# Shaping a nanobody against a chromo domain-containing protein

A phenylalanine sits among aliphatic and charged side chains on a mostly helical patch of a chromo domain-containing protein from Astrocoeniina. That patch is the target site for the nanobody studied here. All structures and binding effects below are computed, not measured.

Target sequence: MSDLVGFEVPKMDWTPGPDLLTRFKRFRQKCELLLDGPLKARDGTQKCKYVLLWSGDYGIDLFNTWSLTEDQQKDLKEYWKRFEDHVKPQANHILNRYYLRGLKQNNRP

Starting nanobody: QVQLQESGGGLVQPGGSLRLSCAASGSIASIRRMGWYRQPPGKQREWVATIIGLIFEEYADSVKGRFAISRDNAKNTVYLQMNDLKPEDTAVYYCNAKTRDGESWGQGTQVTVSS

Structure prediction before any mutation:
């Protein structure tokens, strides 16, 4: 943690909405700047720990639903894939609601 | 709600080892992290170790290198392997689960290290 003196620690905002995917992409960018900068010498397990903790309580709740093996828990690519998959359905859900609203307005019995 | 049941406490000589177990039941999917705390005689409860997932472990400085926390998801059980025990480790050890809805505590198990 002392490696991060002078750096803003990333925090993910999981609030649903049309900008959720954008907020996730910025969260990941901030994480990668720290992991490739001041934390570059940390091993993969420690990097995964930082990302999980920075994702906050909601991110930990998601992690606990993934049932990852020990090897998968050490693989940062697993975290990015699963987090991204989670935020993509929110964006698709928003688009699907707009589409269904359009169908209801046009197809009222 | 999560229910926690500790076991494995007892009397041991200095330098000895014990393994504590904490079986979790109930709404176990809500658990964010599990850990161990201890309350020495006449002192406040203090944190000992925490685990997130299977591998993300943290330890108090006083037990680093001597204690190891681990988790068996198939049994919904967290362990505390305690090695090189010292009289200062004498305490009631409590299992703790931090959940979405708050905290759950076990009733505790006594560990006594006597010379």
């Amino acid at each position: 943690m002392s490696d991060l003196v002078g750096f803003e620690v990333p925090k993910m905002d999981w609030t649903p909405g049309p900008d959720l995917l954008t907020r996730f992409k910025r969260f990941r960018q901030k994480c990668e700047l720290l992991l490739d900068g001041p934390l570059k010498a940390r091993d993969g397990t420690q990097k995964c720990k930082y990302v999980l903790l920075w994702s906050g309580d909601y991110g930990i709740d998601l992690f606990n639903t993934w049932s990852l093996t020990e090897d998968q828990q050490k693989d940062l690519k697993e975290y990015w894939k699963r987090f991204e998959d989670h935020v993509k359905p929110q964006a698709n859900h928003i688009l699907n609601r707009y589409y269904l609203r359009g169908l209801k307005q046009n197809n009222r019995p | 709600q999560v229910q926690l049941q500790e076991s494995g406490g007892g009397l041991v000589q200095p330098g000895g080892s014990l393994r504590l177990s904490c079986a979790a039941s109930g709404s176990i999917a809500s658990i964010r992290r599990m850990g161990w705390y201890r309350q020495p005689p006449g002192k406040q409860r203090e944190w000992v170790a925490t685990i997130i997932g299977l591998i993300f472990e943290e330890y108090a400085d006083s037990v680093k290198g001597r204690f190891a926390i681990s988790r068996d998801n198939a049994k919904n059980t967290v362990y505390l392997q305690m090695n090189d025990l010292k009289p200062e480790d004498t305490a009631v050890y409590y299992c703790n689960a931090k959940t979405r809805d708050g905290e759950s505590w076990g009733q505790g198990t006594q560990v006594t290290v006597s010379s």

Numbering runs sequentially along each chain, with no antibody scheme. Every mutation is in the binder and is made on the running best, initially the starting nanobody.

## 1. I55V

In CDR2, I55 rests against target E70, Q73 and K74. Where should I55V rank against the running best?

Above it in predicted binding, so I55V is carried forward. Valine keeps all three contacts with one carbon fewer, perhaps fitting more comfortably, although binder R32 loses its packing against target D61.

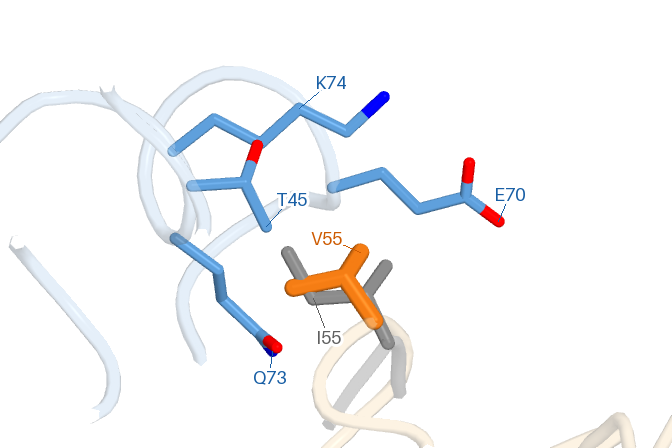
I55V beside target T45, E70, Q73 and K74, with the old side chain gray, the new one orange and target residues blue. In every panel, a dashed line is a polar contact in that particular model; the text counts only contacts that most of the models share.

## 2. I52M and E58W

In CDR2, I52 grazes target L52 and L53, while E58 forms a salt bridge with target K49. Is binding gained or reduced with I52M and E58W?

Neither; it is predicted to be about unchanged, and the running best stays. Methionine meets target L52 and I60, tryptophan lies against K49 and L53, and the backbone of binder E57 hydrogen-bonds to K49. These gains may just offset the lost salt bridge.

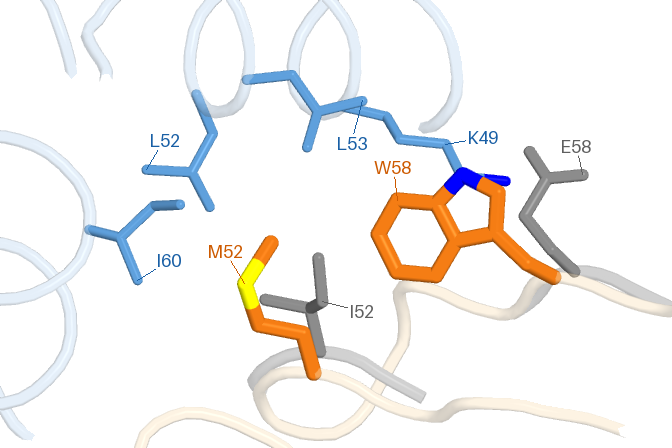
I52M and E58W with target K49, L52, L53 and I60.

## 3. I31T and F56K

I31 in CDR1 hydrogen-bonds through its backbone to target N64. F56 in CDR2 nestles among target T45, C48, K49, L52, F63 and Y79. Would you agree that I31T with F56K makes a better binder?

No, it is predicted to bind far worse, with no reliable placement on the target. A positive charge beside target K49 could be costly, but the threonine may also be responsible.

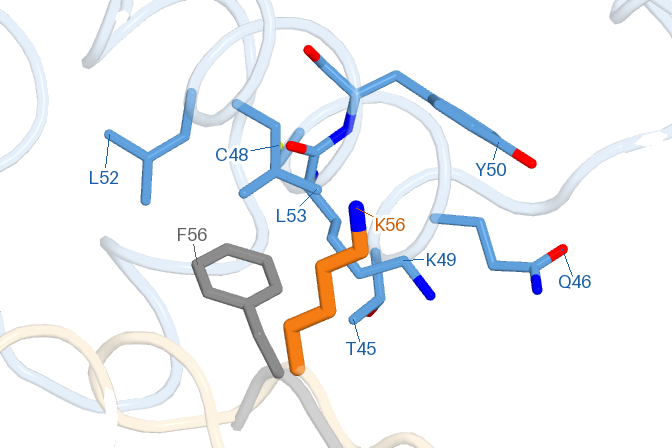
F56K, overlaid on the earlier pose, near target K49 and L52.

## 4. I31V

Binder I31 reaches target N64 through its backbone. How should I31V rank?

Far below the running best in the prediction, with no dependable pose. A backbone bond cannot explain such side-chain sensitivity; the larger residue may help hold CDR1 in shape.

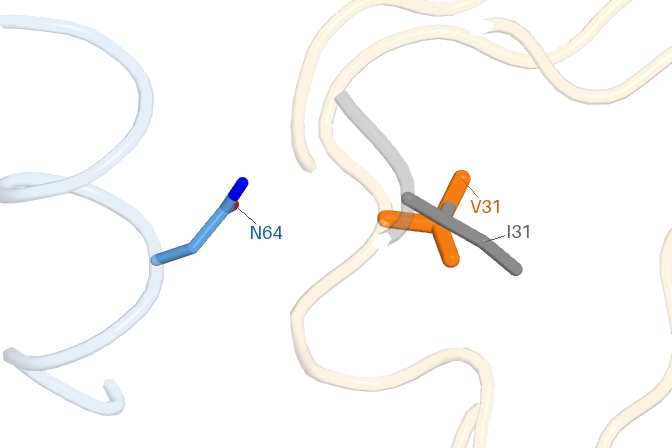
I31V, overlaid on the earlier pose, beside target N64.

## 5. I31W and R100S

I31 bonds to target N64, and R100 in CDR3 leans on target D61. Do I31W and R100S raise or lower binding?

They lower predicted binding sharply, leaving the complex uncertain. Tryptophan may be too bulky, or serine may leave the aspartate short of a partner.

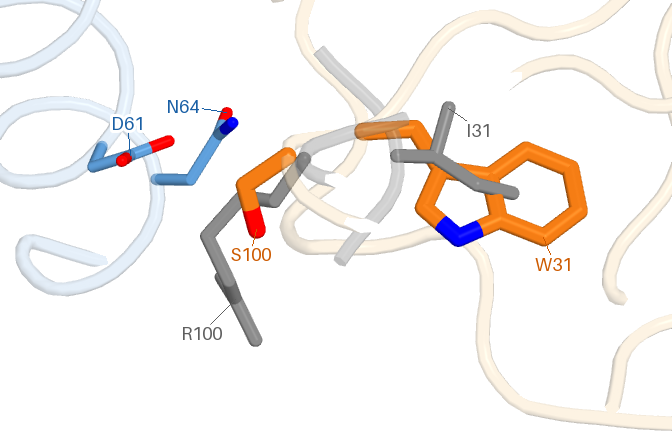
I31W and R100S, overlaid on the earlier pose, with target D61 and N64.

## 6. R32Q and F56L

R32 in CDR1 forms salt bridges with target D57 and D61 and touches I60, while F56 sits by target L52 and F63. Is it fair to say R32Q with F56L binds better?

No, the computed result is far worse, without a credible pose. Neutral glutamine cannot form salt bridges, a plausible cause, though the leucine's share is unknown.

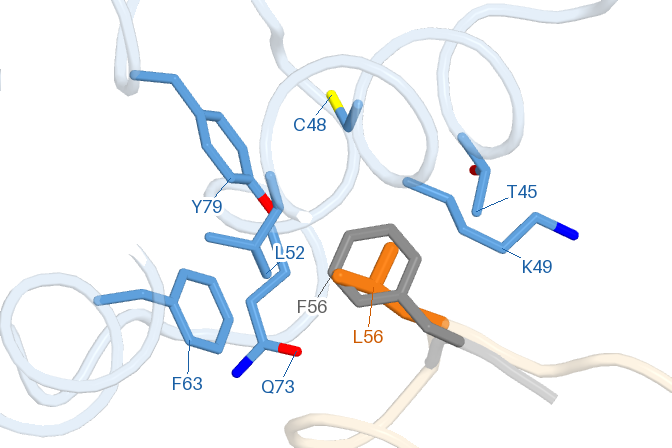
F56L among target T45, K49, L52 and F63.

## 7. G53L

G53 in CDR2 only brushes target F63 and Q73. Where does G53L stand against the running best?

Far below it, by prediction, and no convincing complex emerges. Leucine may lack room, or the loop may need backbone angles that glycine adopts most easily.

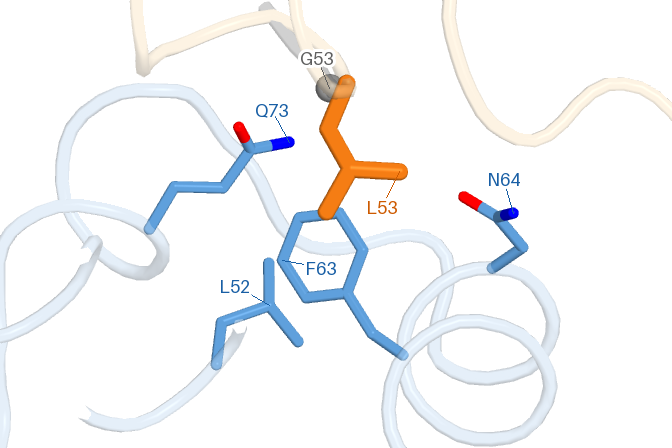
G53L, overlaid on the earlier pose, near target F63 and Q73.

## 8. E57K and R100Y

E57 in CDR2 hardly meets target K49, and R100 lies against target D61. Is binding gained or reduced with E57K and R100Y?

Reduced, in the model, so neither is kept. Contacts look much the same, but charge may matter: a lysine now neighbors target K49, and D61 loses a nearby positive group.

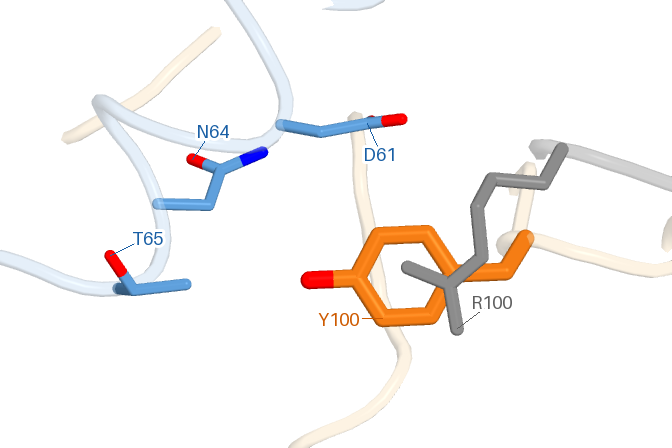
R100Y beside target D61, N64 and T65.

## 9. I31T and F56Y

I31 holds its backbone bond to target N64, and F56 contacts the patch around target L52. Do I31T and F56Y make a better binder?

No, a far weaker one is predicted, with no trustworthy pose. Threonine is as short as the valine of trial 4, which casts suspicion on it, but tyrosine's hydroxyl could also fit poorly.

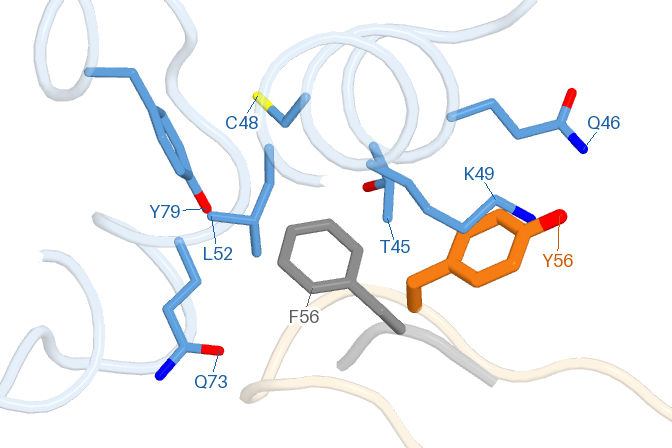
F56Y, overlaid on the earlier pose, near target K49, L52 and Y79.

## 10. I31F and E58W

I31 bonds to target N64, and E58 pairs with target K49. How should I31F with E58W rank?

Above the running best in predicted binding, and both are carried forward. F31 keeps the backbone bond, and W58 covers target K49 and L53. Binder R32, I52 and E57 gain contacts with target D61, I60 and K49 respectively, while F56 leaves target Y79. The loops may seat better, but neither mutation is tested alone.

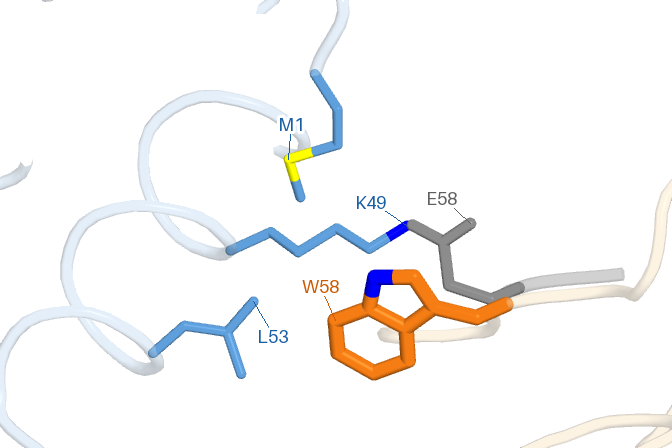
E58W with target M1, K49 and L53.

## 11. R32Y

R32 lies across target D57, I60 and D61, forming salt bridges with both aspartates. Does R32Y strengthen or weaken binding?

It greatly weakens predicted binding. Tyrosine touches only I60, while binder F31 loses its bond to target N64 and I52 slips off target I60. The salt bridges apparently anchor the surrounding interface too.

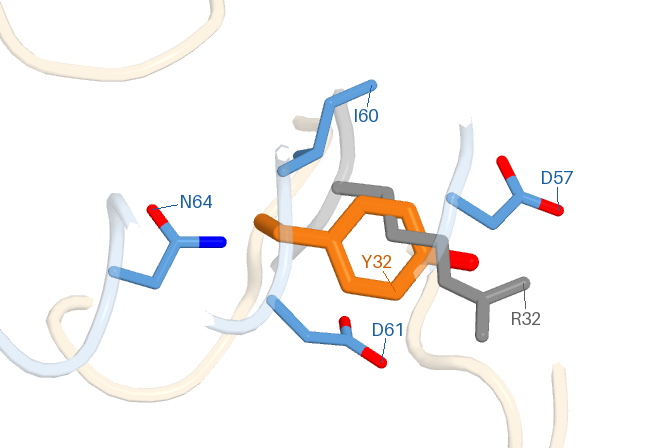
R32Y facing target D57, I60, D61 and N64.

## 12. V55K

V55 now rests on target E70 and K74. Would you agree that V55K improves binding?

No, the prediction is far worse, and the pose is unresolved. Although lysine could pair with E70, its length and the nearby K74 charge probably count against it.

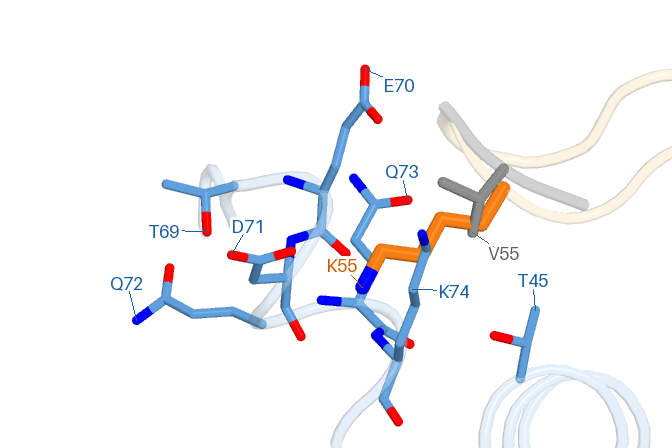
V55K, overlaid on the earlier pose, near target E70, Q73 and K74.

## 13. R32I and F56E

R32 pairs with target D57 and D61, and F56 contacts target T45, C48, K49, L52 and F63. Where should R32I with F56E rank?

Far below the running best, as computed, with no reliable pose. Removing the salt bridges could suffice, given trial 11, and glutamate may also dislike these partly nonpolar surroundings.

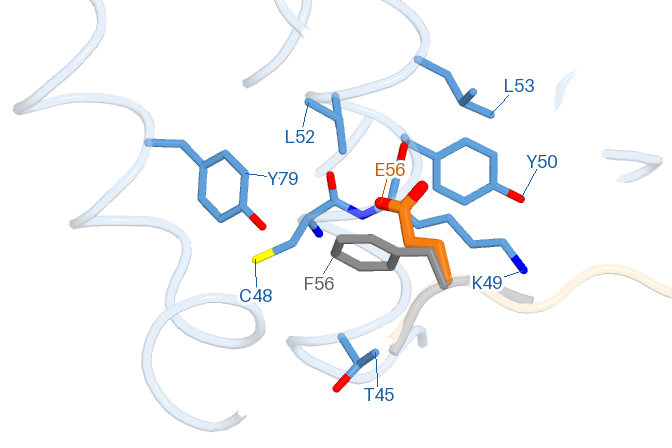
F56E, overlaid on the earlier pose, near target C48, K49 and L52.

## 14. A29L and F56A

A29 in CDR1 skims target N64, while F56 contacts five target residues, including L52 and F63. Is binding gained or reduced with A29L and F56A?

Gained, according to the prediction, and both join the running best. L29 still only skims N64, and A56 scarcely reaches target K49 and L52. However, binder I52 gains contact with target L52, and V55 with Q73. Removing the ring may let CDR2 settle closer, though the leucine could contribute.

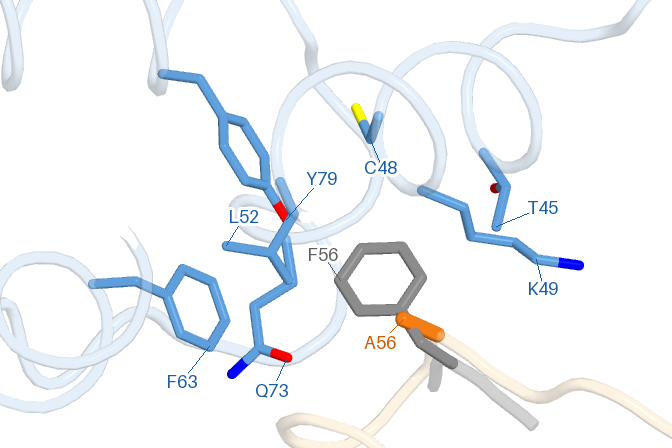
F56A with target T45, K49, L52 and F63.

## 15. I52V and V55H

Binder I52 presses on target L52 and I60, and V55 on target T45, E70, Q73 and K74. Do I52V and V55H yield a better binder?

No, predicted binding is far worse. Valine hardly reaches either hydrophobic partner. Histidine hydrogen-bonds to E70 and keeps K74 but loses T45 and Q73, so one new bond seems poor compensation for the lost packing.

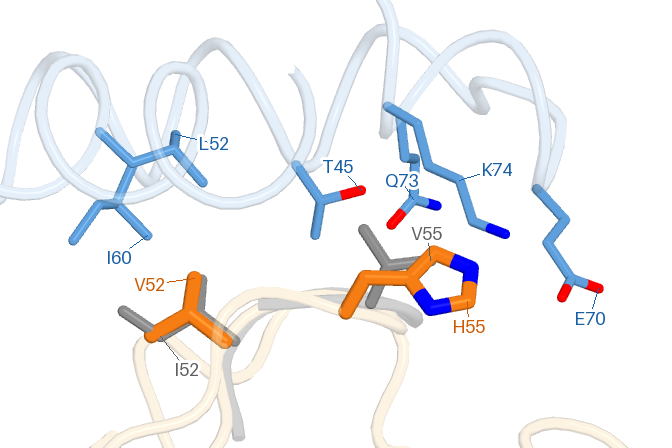
I52V and V55H with target L52, I60, E70 and K74.

## 16. A56R and R100K

A56 lightly touches target K49 and L52, and R100 now forms a salt bridge with target D61. How should A56R with R100K rank?

Far below the running best in modelled binding, with no settled pose. Arginine brings bulk and like charge toward K49, while lysine may not reproduce R100's pairing geometry.

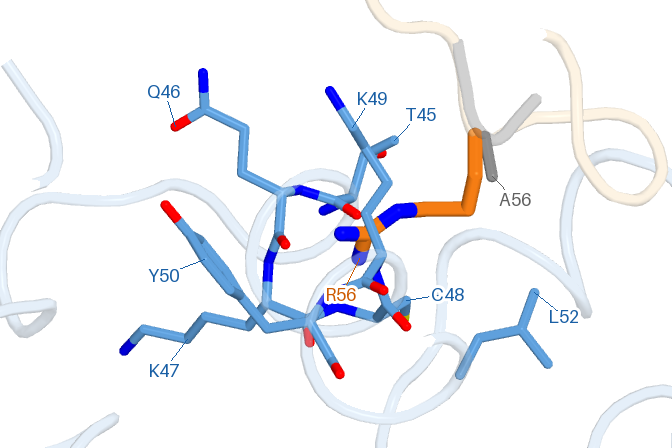
A56R, overlaid on the earlier pose, near target K49 and L52.

## 17. F31Q and W58E

F31 bonds through its backbone to target N64, and W58 lies along target K49. Do F31Q and W58E raise or lower binding?

They lower it steeply in the prediction, leaving no dependable complex. Earlier designs accommodate glutamate at 58, so glutamine at 31 is the likelier cause, though this remains an inference.

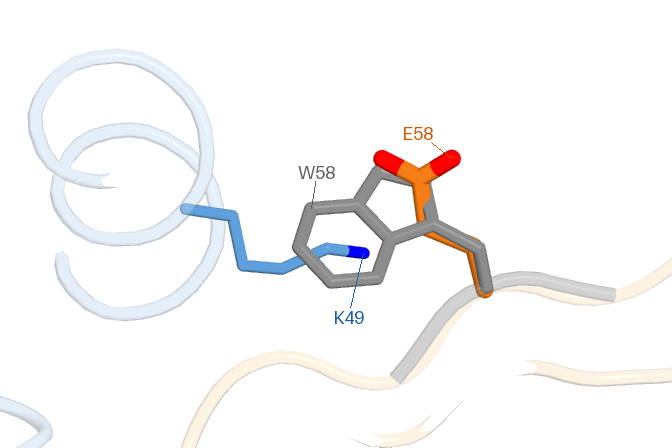
W58E, overlaid on the earlier pose, beside target K49.

## 18. I52W

Binder I52 fits against target L52 and I60. Is it fair to expect better binding from I52W?

No, it is predicted to be far worse, with no convincing pose. The rigid indole probably overfills a space that accepts isoleucine or flexible methionine.

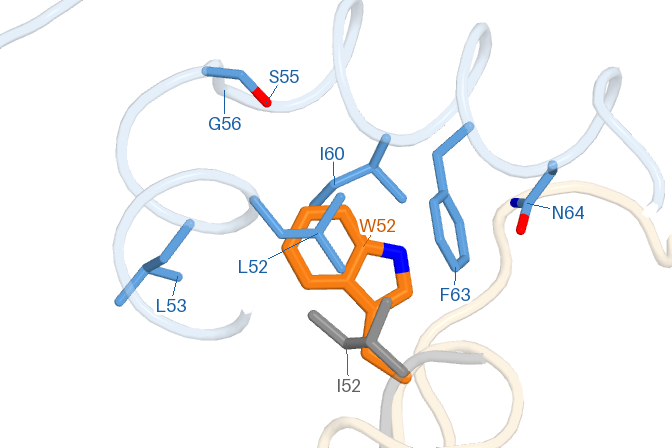
I52W, overlaid on the earlier pose, among target L52, I60 and F63.

## What the target wants

The overall best comes from trial 14 and carries A29L, I31F, I55V, F56A and E58W. It is predicted to bind far better than the starting nanobody, with a confidently modelled interface.

Final nanobody: QVQLQESGGGLVQPGGSLRLSCAASGSILSFRRMGWYRQPPGKQREWVATIIGLVAEWYADSVKGRFAISRDNAKNTVYLQMNDLKPEDTAVYYCNAKTRDGESWGQGTQVTVSS

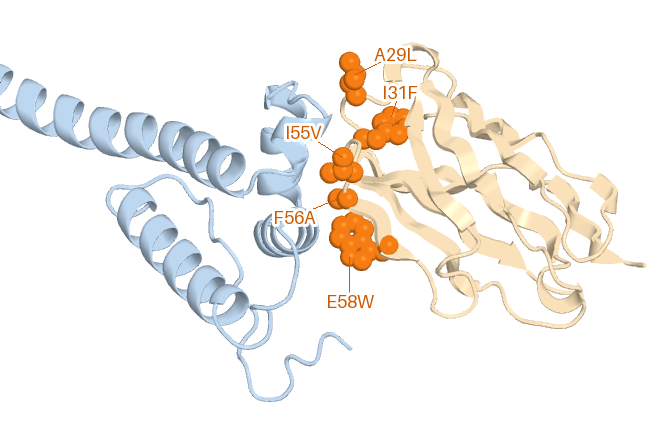
The final complex, with the target pale blue, the binder pale orange and side chains that differ from the start as orange spheres.

The predictions favor arginine at binder position 32, bridging target D57 and D61, with R100 also pairing with D61. They favor a mid-sized hydrophobic residue at 52 against target L52 and I60, glycine at 53, and a compact valine at 55, which joins L54 against target E70 and Q73.

Backbone hydrogen bonds link binder S30 and F31 to target N64, L54 to Q73, and E57 to K49. Phenylalanine or isoleucine suits position 31. Tryptophan at 58 and alanine at 56 are favored alongside their partner mutations, so a large side chain at 56 appears unnecessary.

The predictions argue against removing the charge at 32, shrinking 31 to valine, or placing tryptophan at 52, leucine at 53 or lysine at 55. Positive charges near target K49 also look unfavorable, though they appear only in paired mutations.